A binder to this site on the S4 RNA-binding domain of Bacillus licheniformis tyrosine--tRNA ligase 1 faces mixed chemistry: strands bearing aromatic and aliphatic side chains lie between loops carrying opposite charges. It must cover the nonpolar surface while leaving nearby polar groups with partners or water.

Target sequence: LPLVEILVQSKLSPSKRQAREDITNGAVYVNGERRTDVADVLTADDRIEGQFTVIRRGKKKYFLLTY

Starting nanobody (VHH): QLQLQESGPGLVKPSETLSLTCTVSGGSDSFRIYIWSWIRQPPGKGLEWIGHIIASVVTDYNPSLENRVTISVDTSKNQFSLKLSSVTAADTAVYYCARSDVNGDDADSADYRGQGTLVTVSS

Backbone model:
């Protein structure tokens, strides 16, 4: 699932346009690591113990993906 | 009902490490699905966020403290801990542990907070 889609479906970003800007501006983190590639796609390597991925937008807005 | 209880020494000497533990009881959900935070209030001042941990491993710390702070989780004991190194008198404060919903609008919006424990840094 593309990172842009995750940001929109989680409501961390209100639209795909805003999601791309958030990524480009360096406001998006996956498991604490900044991601700046708007074409980024989460893979199994992004899963903590195969069960969780932690997405952050900005300083305080989080979404926990569960698998 | 979920309860959070801070524990640790109330007096710490300057230059040493402040170490606190928060014990979580009464909850039924996985420890990993919440944000677990440490917050402090120096005497006569407002609340200051120290940092938090999510999914037992993903940490974020207040930039003014980040070089001295470690937050960790022991899921087998339902505990998470704070270590703050190289303390000075400025670190004297009431320390609170707190929980927030990961999928809420703001990680600072704790739904549960401990009673707080005073830690004094003095010779």
């Amino acid at each position: 699932l593309p990172l842009v889609e995750i940001l929109v479906q989680s409501k961390l970003s209100p639209s795909k346009r805003q999601a791309r800007e958030d990524i480009t501006n360096g406001a998006v983190y996956v498991n604490g690591e900044r991601r700046t590639d708007v074409a980024d796609v989460l893979t199994a390597d992004d899963r903590i113990e195969g069960q969780f991925t932690v997405i952050r937008r900005g300083k305080k807005k989080y979404f926990l993906l569960t698998y | 009902q979920l309860q959070l209880q801070e524990s640790g020494p109330g007096l710490v000497k300057p230059s040493e490490t402040l170490s606190l533990t928060c014990t979580v009881s009464g909850g039924s959900d996985s420890f990993r699905i919440y944000i677990w935070s440490w917050i402090r209030q120096p005497p006569g001042k407002g609340l200051e966020w120290i940092g938090h941990i999510i999914a037992s491993v993903v940490t974020d710390y207040n930039p003014s403290l980040e070089n001295r702070v470690t937050i960790s989780v022991d899921t087998s004991k339902n505990q998470f801990s704070l270590k703050l190194s190289s303390v000075t008198a400025a670190d004297t404060a009431v320390y609170y542990c707190a929980r927030s919903d990961v999928n809420g609008d703001d990680a600072d919006s704790a739904d549960y907070r401990g009673q707080g424990t005073l830690v004094t840094v003095s010779s």

Numbering is sequential along each chain. Initially, the binder's CDR1 and CDR2 loops cover target Phe52, Val54, Tyr62 and Leu64, while CDR3 follows target Lys60 through Leu64. All structures, and all judgments of whether binding strengthens, weakens or holds, are computed rather than measured.

## Candidate 1

R32Q in CDR1, with I54F and D60N in CDR2, weakens predicted binding. Glutamine lacks the charge that pairs binder Arg32 with target Glu49, and phenylalanine may crowd target Val54 and Tyr62, where binder Ile54 sits. The variant cannot be placed reliably, so both explanations are tentative.

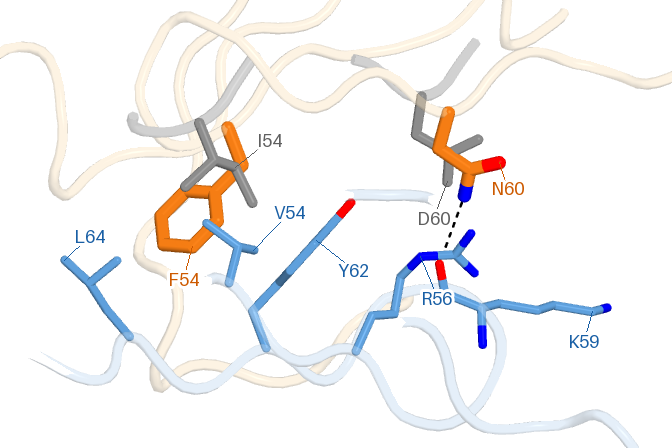
I54F and D60N near target Val54, Arg56 and Tyr62, with old side chains gray, new ones orange and target residues blue. Here and below, any dashes link polar atoms that lie close in one sampled model; some don't hold up in repeat predictions, and the text doesn't count them.

## Candidate 2

Predicted affinity falls with N103R, G104N and D106E in CDR3. Originally, binder Asn103 touches target Phe63 and hydrogen-bonds to the Leu64 backbone, while binder Asp106 rests against target Lys60. Longer side chains may disturb this fit, but their positions are uncertain.

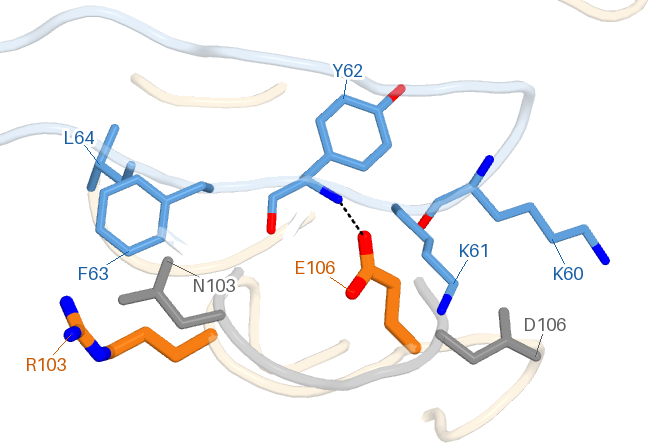
N103R and D106E beside target Lys60 through Leu64.

## Candidate 3

Combining I35L, I54W and N103I, one in each CDR, lowers predicted affinity. Binder Ile35 and Ile54 both contact target Tyr62, so reshaping them may spoil a shared surface. Isoleucine at 103 also has no side-chain hydrogen-bonding group. No dependable structure distinguishes these possibilities.

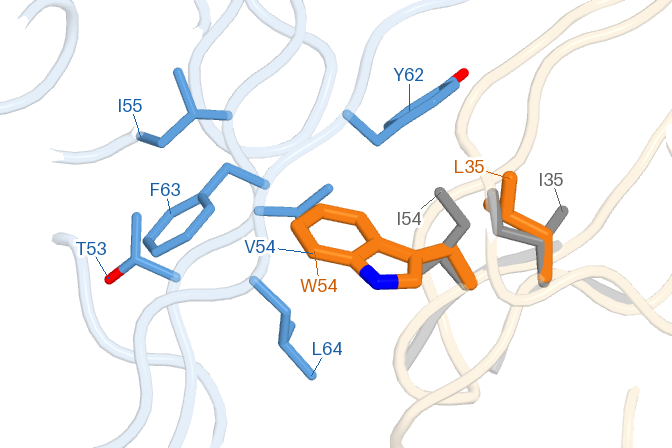
I54W and I35L laid onto the earlier pose, near target Val54, Tyr62 and Leu64.

## Candidate 4

S109D leaves predicted binding essentially unchanged. Neither serine nor aspartate at this CDR3 position contacts the target consistently, so the added charge apparently finds no partner. The substitution is not kept.

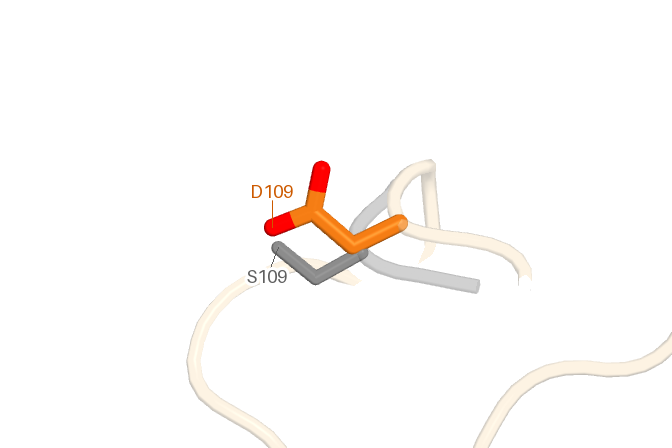
S109D, with no target residue close enough to draw.

## Candidate 5

With D60Y in CDR2 and V102Y in CDR3, predicted binding is weaker. Binder Asp60 lies at the fringe of target Arg56 and Lys59, and binder Val102 meets target Leu64. Lost charge attraction or excess bulk could be responsible, though the tyrosines cannot be located with confidence.

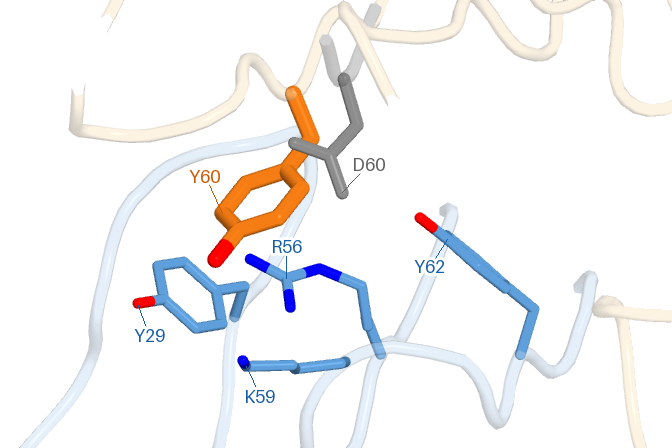
D60Y near target Arg56, Lys59 and Tyr62.

## Candidate 6

Predicted affinity holds steady with D105E in CDR3. The backbone hydrogen bond from binder Asp105 to target Lys61 gives way to a glancing contact with Lys60, suggesting that this bond is dispensable. The starting sequence remains the best design so far.

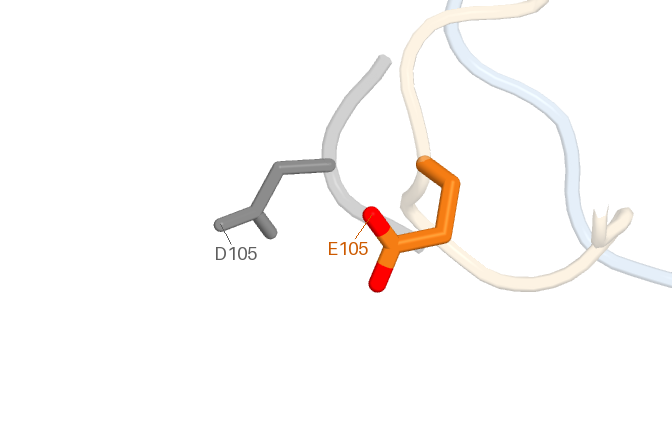
D105E, with no target residue within drawing range.

## Candidate 7

R32K and D105I together preserve predicted affinity and are not adopted. Binder Lys32 keeps the salt bridge to target Glu49 and the contact with Phe52, plausibly because lysine also offers a positive charge on a long stem. Binder Ile105 loses the backbone bond to target Lys61. Elsewhere, binder Ile33 gains target Phe52, while binder Ile35 and Ala107 lose packing against target Tyr62 and Lys60, respectively.

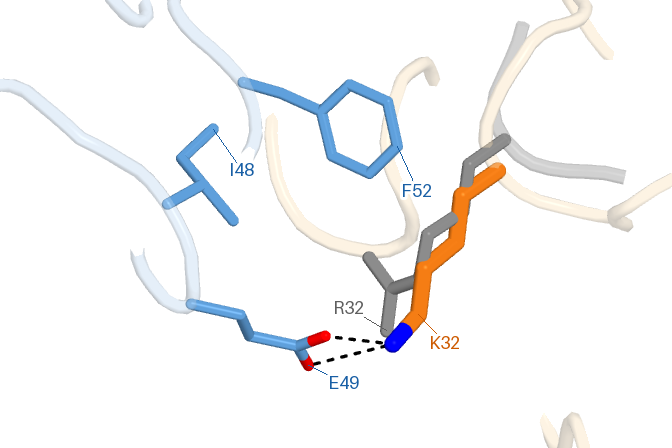
R32K beside target Ile48, Glu49 and Phe52.

## Candidate 8

The pair D60W and N103W gives weaker predicted binding. Large rings replace an acid near target Arg56 and Lys59 and an amide bonded to the target Leu64 backbone. Either may suit its polar surroundings poorly, but the complex is too uncertain to tell.

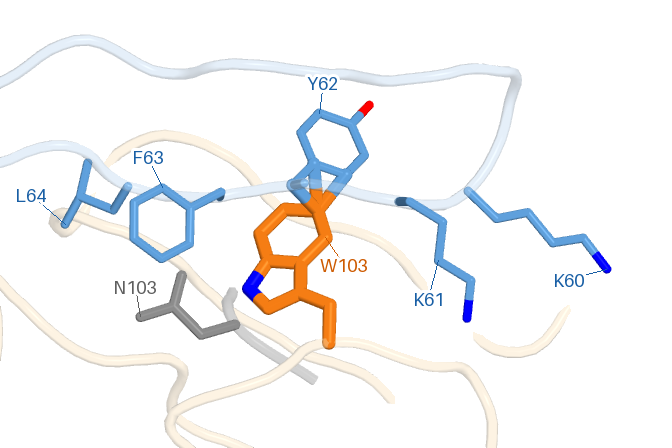
N103W near target Tyr62, Phe63 and Leu64.

## Candidate 9

With S30D in CDR1, predicted affinity rises sharply. Binder Ser30 has no persistent contact, and aspartate only grazes target Phe52. Its neighbors change more: binder Arg32 gains a hydrogen bond to target Gln51, and binder Ile33 settles against target Phe52. Aspartate may therefore act indirectly, by positioning the loop. This becomes the best design so far.

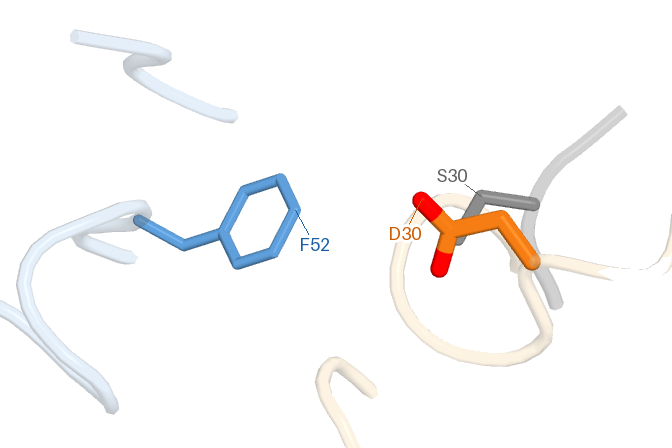
S30D beside target Phe52.

## Candidate 10

D101P and V102A in CDR3 strengthen predicted binding. Binder Val102 by now touches target Tyr62, Phe63 and Leu64; alanine instead makes a backbone-to-backbone hydrogen bond with Leu64. Binder Asn103 gives up its earlier contacts, and both it and Gly104 bond through their backbones to that of target Tyr62.

Position 101 makes no steady contact either way. Proline's rigidity, alanine's small size or both may help the loop align with the target strand. Both substitutions are carried forward.

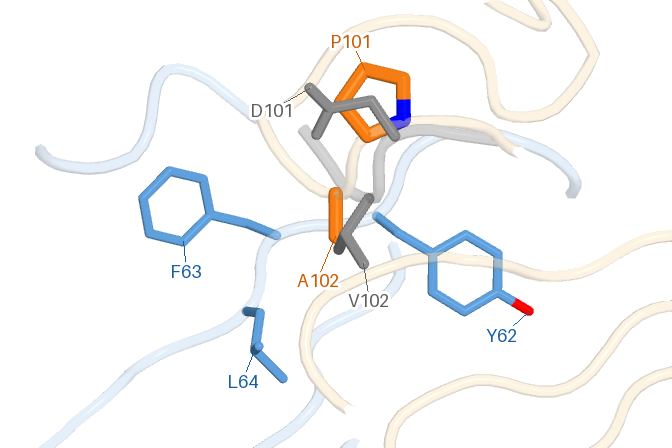
V102A and D101P with target Tyr62, Phe63 and Leu64.

## Candidate 11

G104Y lowers predicted affinity. Binder Gly104 loses its backbone bond to target Tyr62, and the new ring merely skims target Lys61 and Tyr62. The bond from binder Ala102 to target Leu64 and the salt bridge from binder Asp106 to target Lys61 also disappear. Glycine probably permits a backbone shape or close approach that tyrosine cannot.

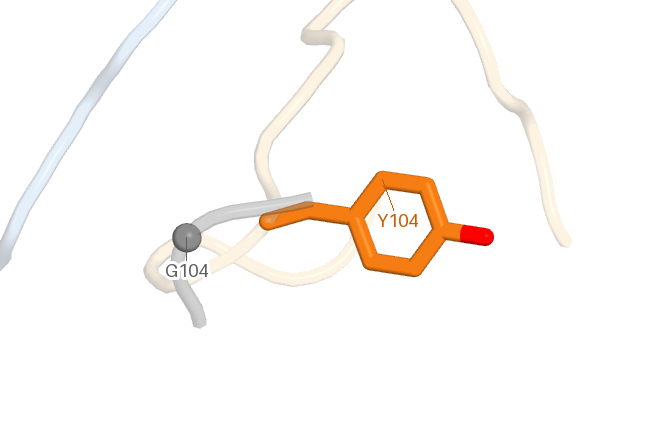
G104Y, with the old binder laid onto the new pose and no target residue near enough to draw.

## Candidate 12

Predicted binding is much weaker with I54F, V57I and G104W. Binder Phe54 still meets target Val54 and Tyr62, but binder Ile57 has only a loose contact with target Ile48, and binder Trp104 loses the backbone bond to target Tyr62. Even the unchanged binder Arg32 parts from target Glu49, Gln51 and Phe52, suggesting that added bulk disturbs the wider interface.

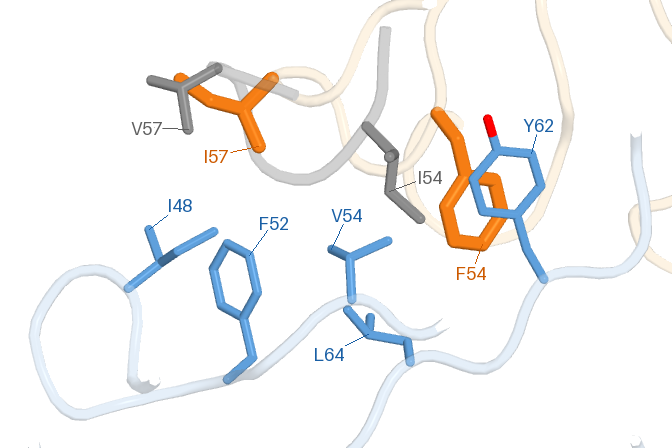
I54F and V57I near target Ile48, Phe52, Val54 and Tyr62.

## Candidate 13

D60A in CDR2 weakens predicted binding. Alanine loses the aspartate's light contacts with target Arg56 and Lys59, and binder Ala102 and Asn103 lose their backbone bonds to the target strand. A peripheral acid may thus help orient the binder by attracting these basic residues.

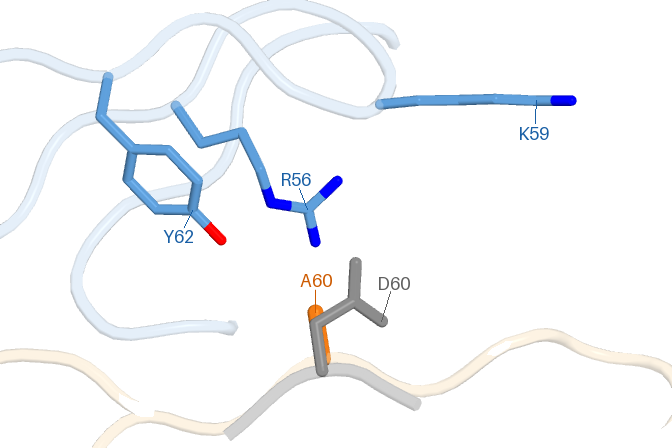
D60A beside target Arg56, Lys59 and Tyr62.

## Candidate 14

When I54L, N103L and G104K are combined, predicted affinity falls steeply. They alter both the packing against target Val54 and the segment paired with the target Tyr62 backbone. No trustworthy arrangement emerges. Losing glycine is a plausible contributor, given G104Y, but its share is unknown.

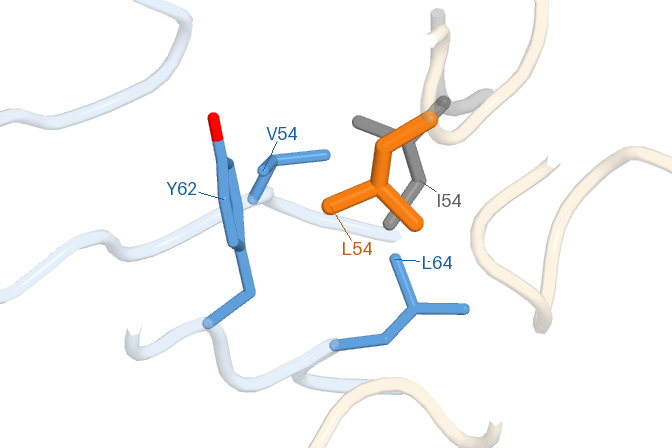
I54L near target Val54, Tyr62 and Leu64.

## Candidate 15

D105L makes predicted binding weaker. Both side chains only brush target Lys60, Lys61 and Tyr62, so direct contacts explain little, but binder Asn103 loses its backbone bond to target Tyr62. Since the starting design tolerates glutamate here, and isoleucine alongside R32K, the rearranged CDR3 may be more sensitive.

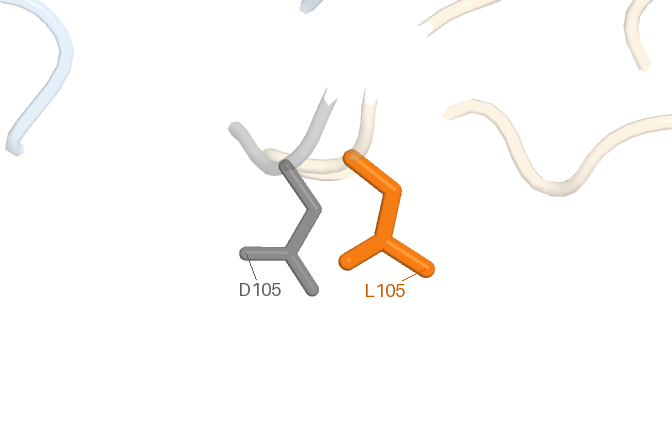
D105L, with no target residue close enough to show.

## Candidate 16

R32V with I54Y brings a large fall in predicted affinity. Short, neutral valine cannot reproduce arginine's contacts with target Glu49, Gln51 and Phe52. Binder Tyr54 still lies against target Val54 and Tyr62, but the nanobody shifts, its Ile33 leaving target Phe52 and Leu64 and its Ala102 switching backbone partners from Leu64 to Tyr62. Either substitution could drive the movement.

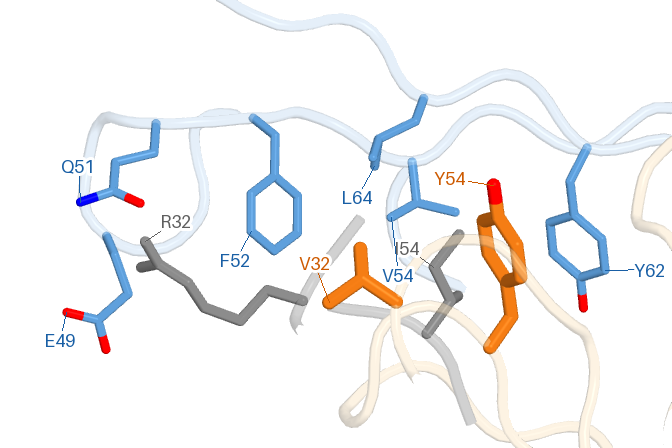
I54Y and R32V with target Glu49, Gln51, Phe52, Val54 and Tyr62.

## Candidate 17

Predicted binding is far weaker with I54T and D106T. Threonine offers less nonpolar surface to target Val54 and Tyr62, and cannot replace the salt bridge from binder Asp106 to target Lys61. Both losses are chemically plausible, although the variant's placement is unresolved.

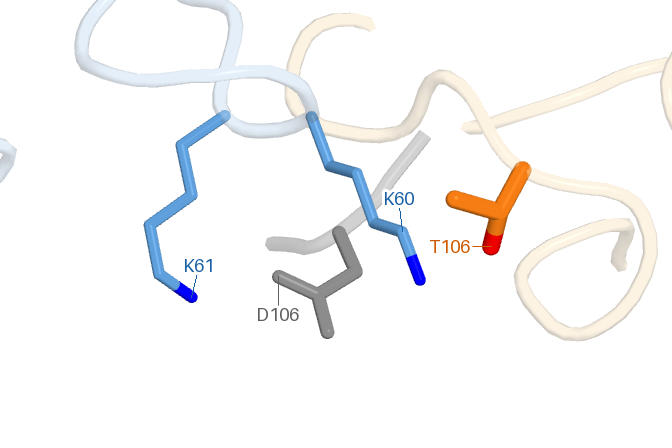
D106T laid onto the earlier pose, beside target Lys60 and Lys61.

## Candidate 18

S56A and V57R in CDR2, with A110Y in CDR3, raise predicted affinity. Binder Arg57 keeps valine's contact with target Ile48, presumably through its hydrocarbon stem, while positions 56 and 110 remain without steady contacts. Binder Ile54 now reaches target Leu64, and binder Asp106 adds a salt bridge to target Lys60. The benefit appears indirect and cannot be assigned to one substitution. All three are kept.

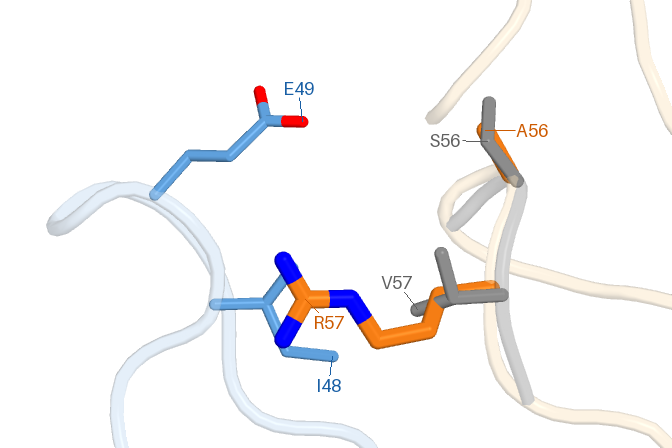
V57R and S56A near target Ile48 and Glu49.

## What the target wants

The best design overall is candidate 18, which carries S30D, S56A, V57R, D101P, V102A and A110Y. Its interface is modelled with confidence, and its predicted binding is much stronger than at the start.

Final sequence: QLQLQESGPGLVKPSETLSLTCTVSGGSDDFRIYIWSWIRQPPGKGLEWIGHIIAARVTDYNPSLENRVTISVDTSKNQFSLKLSSVTAADTAVYYCARSPANGDDADSYDYRGQGTLVTVSS

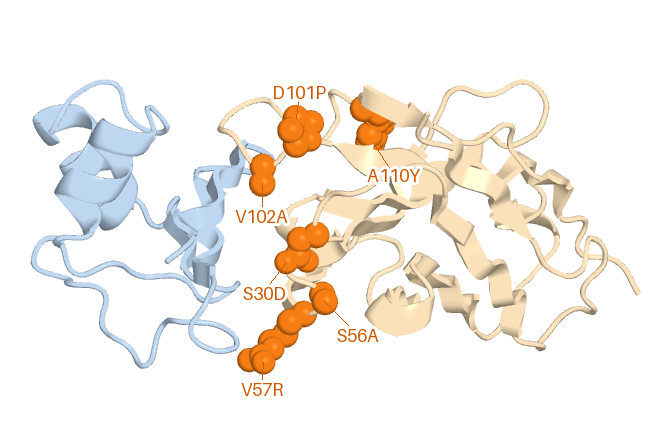
The final complex, with the target pale blue, the binder pale orange and side chains that differ from the start as orange spheres.

The predictions favor a nonpolar center of moderately sized side chains. Binder Ile33, Ile35, Ile54 and Val58 cover target Phe52, Val54, Tyr62 and Leu64, and binder His52 hydrogen-bonds to that tyrosine. Every candidate replacing Ile54 has weaker predicted binding, although none changes it alone.

Alongside this center, they favor a compact CDR3 whose Ala102, Asn103, Gly104 and Ala107 pair with the target backbone. Complementary charges flank it: a long cation at binder position 32 for target Glu49, binder Asp106 and Asp108 for the target's Lys60 and Lys61 pair, and binder Asp60 near target Arg56 and Lys59. Binder Asp30 brings a large predicted gain with little contact of its own.

The predictions argue against removing these charges, enlarging binder position 54 to an aromatic ring, or replacing binder Gly104 with a bulky residue.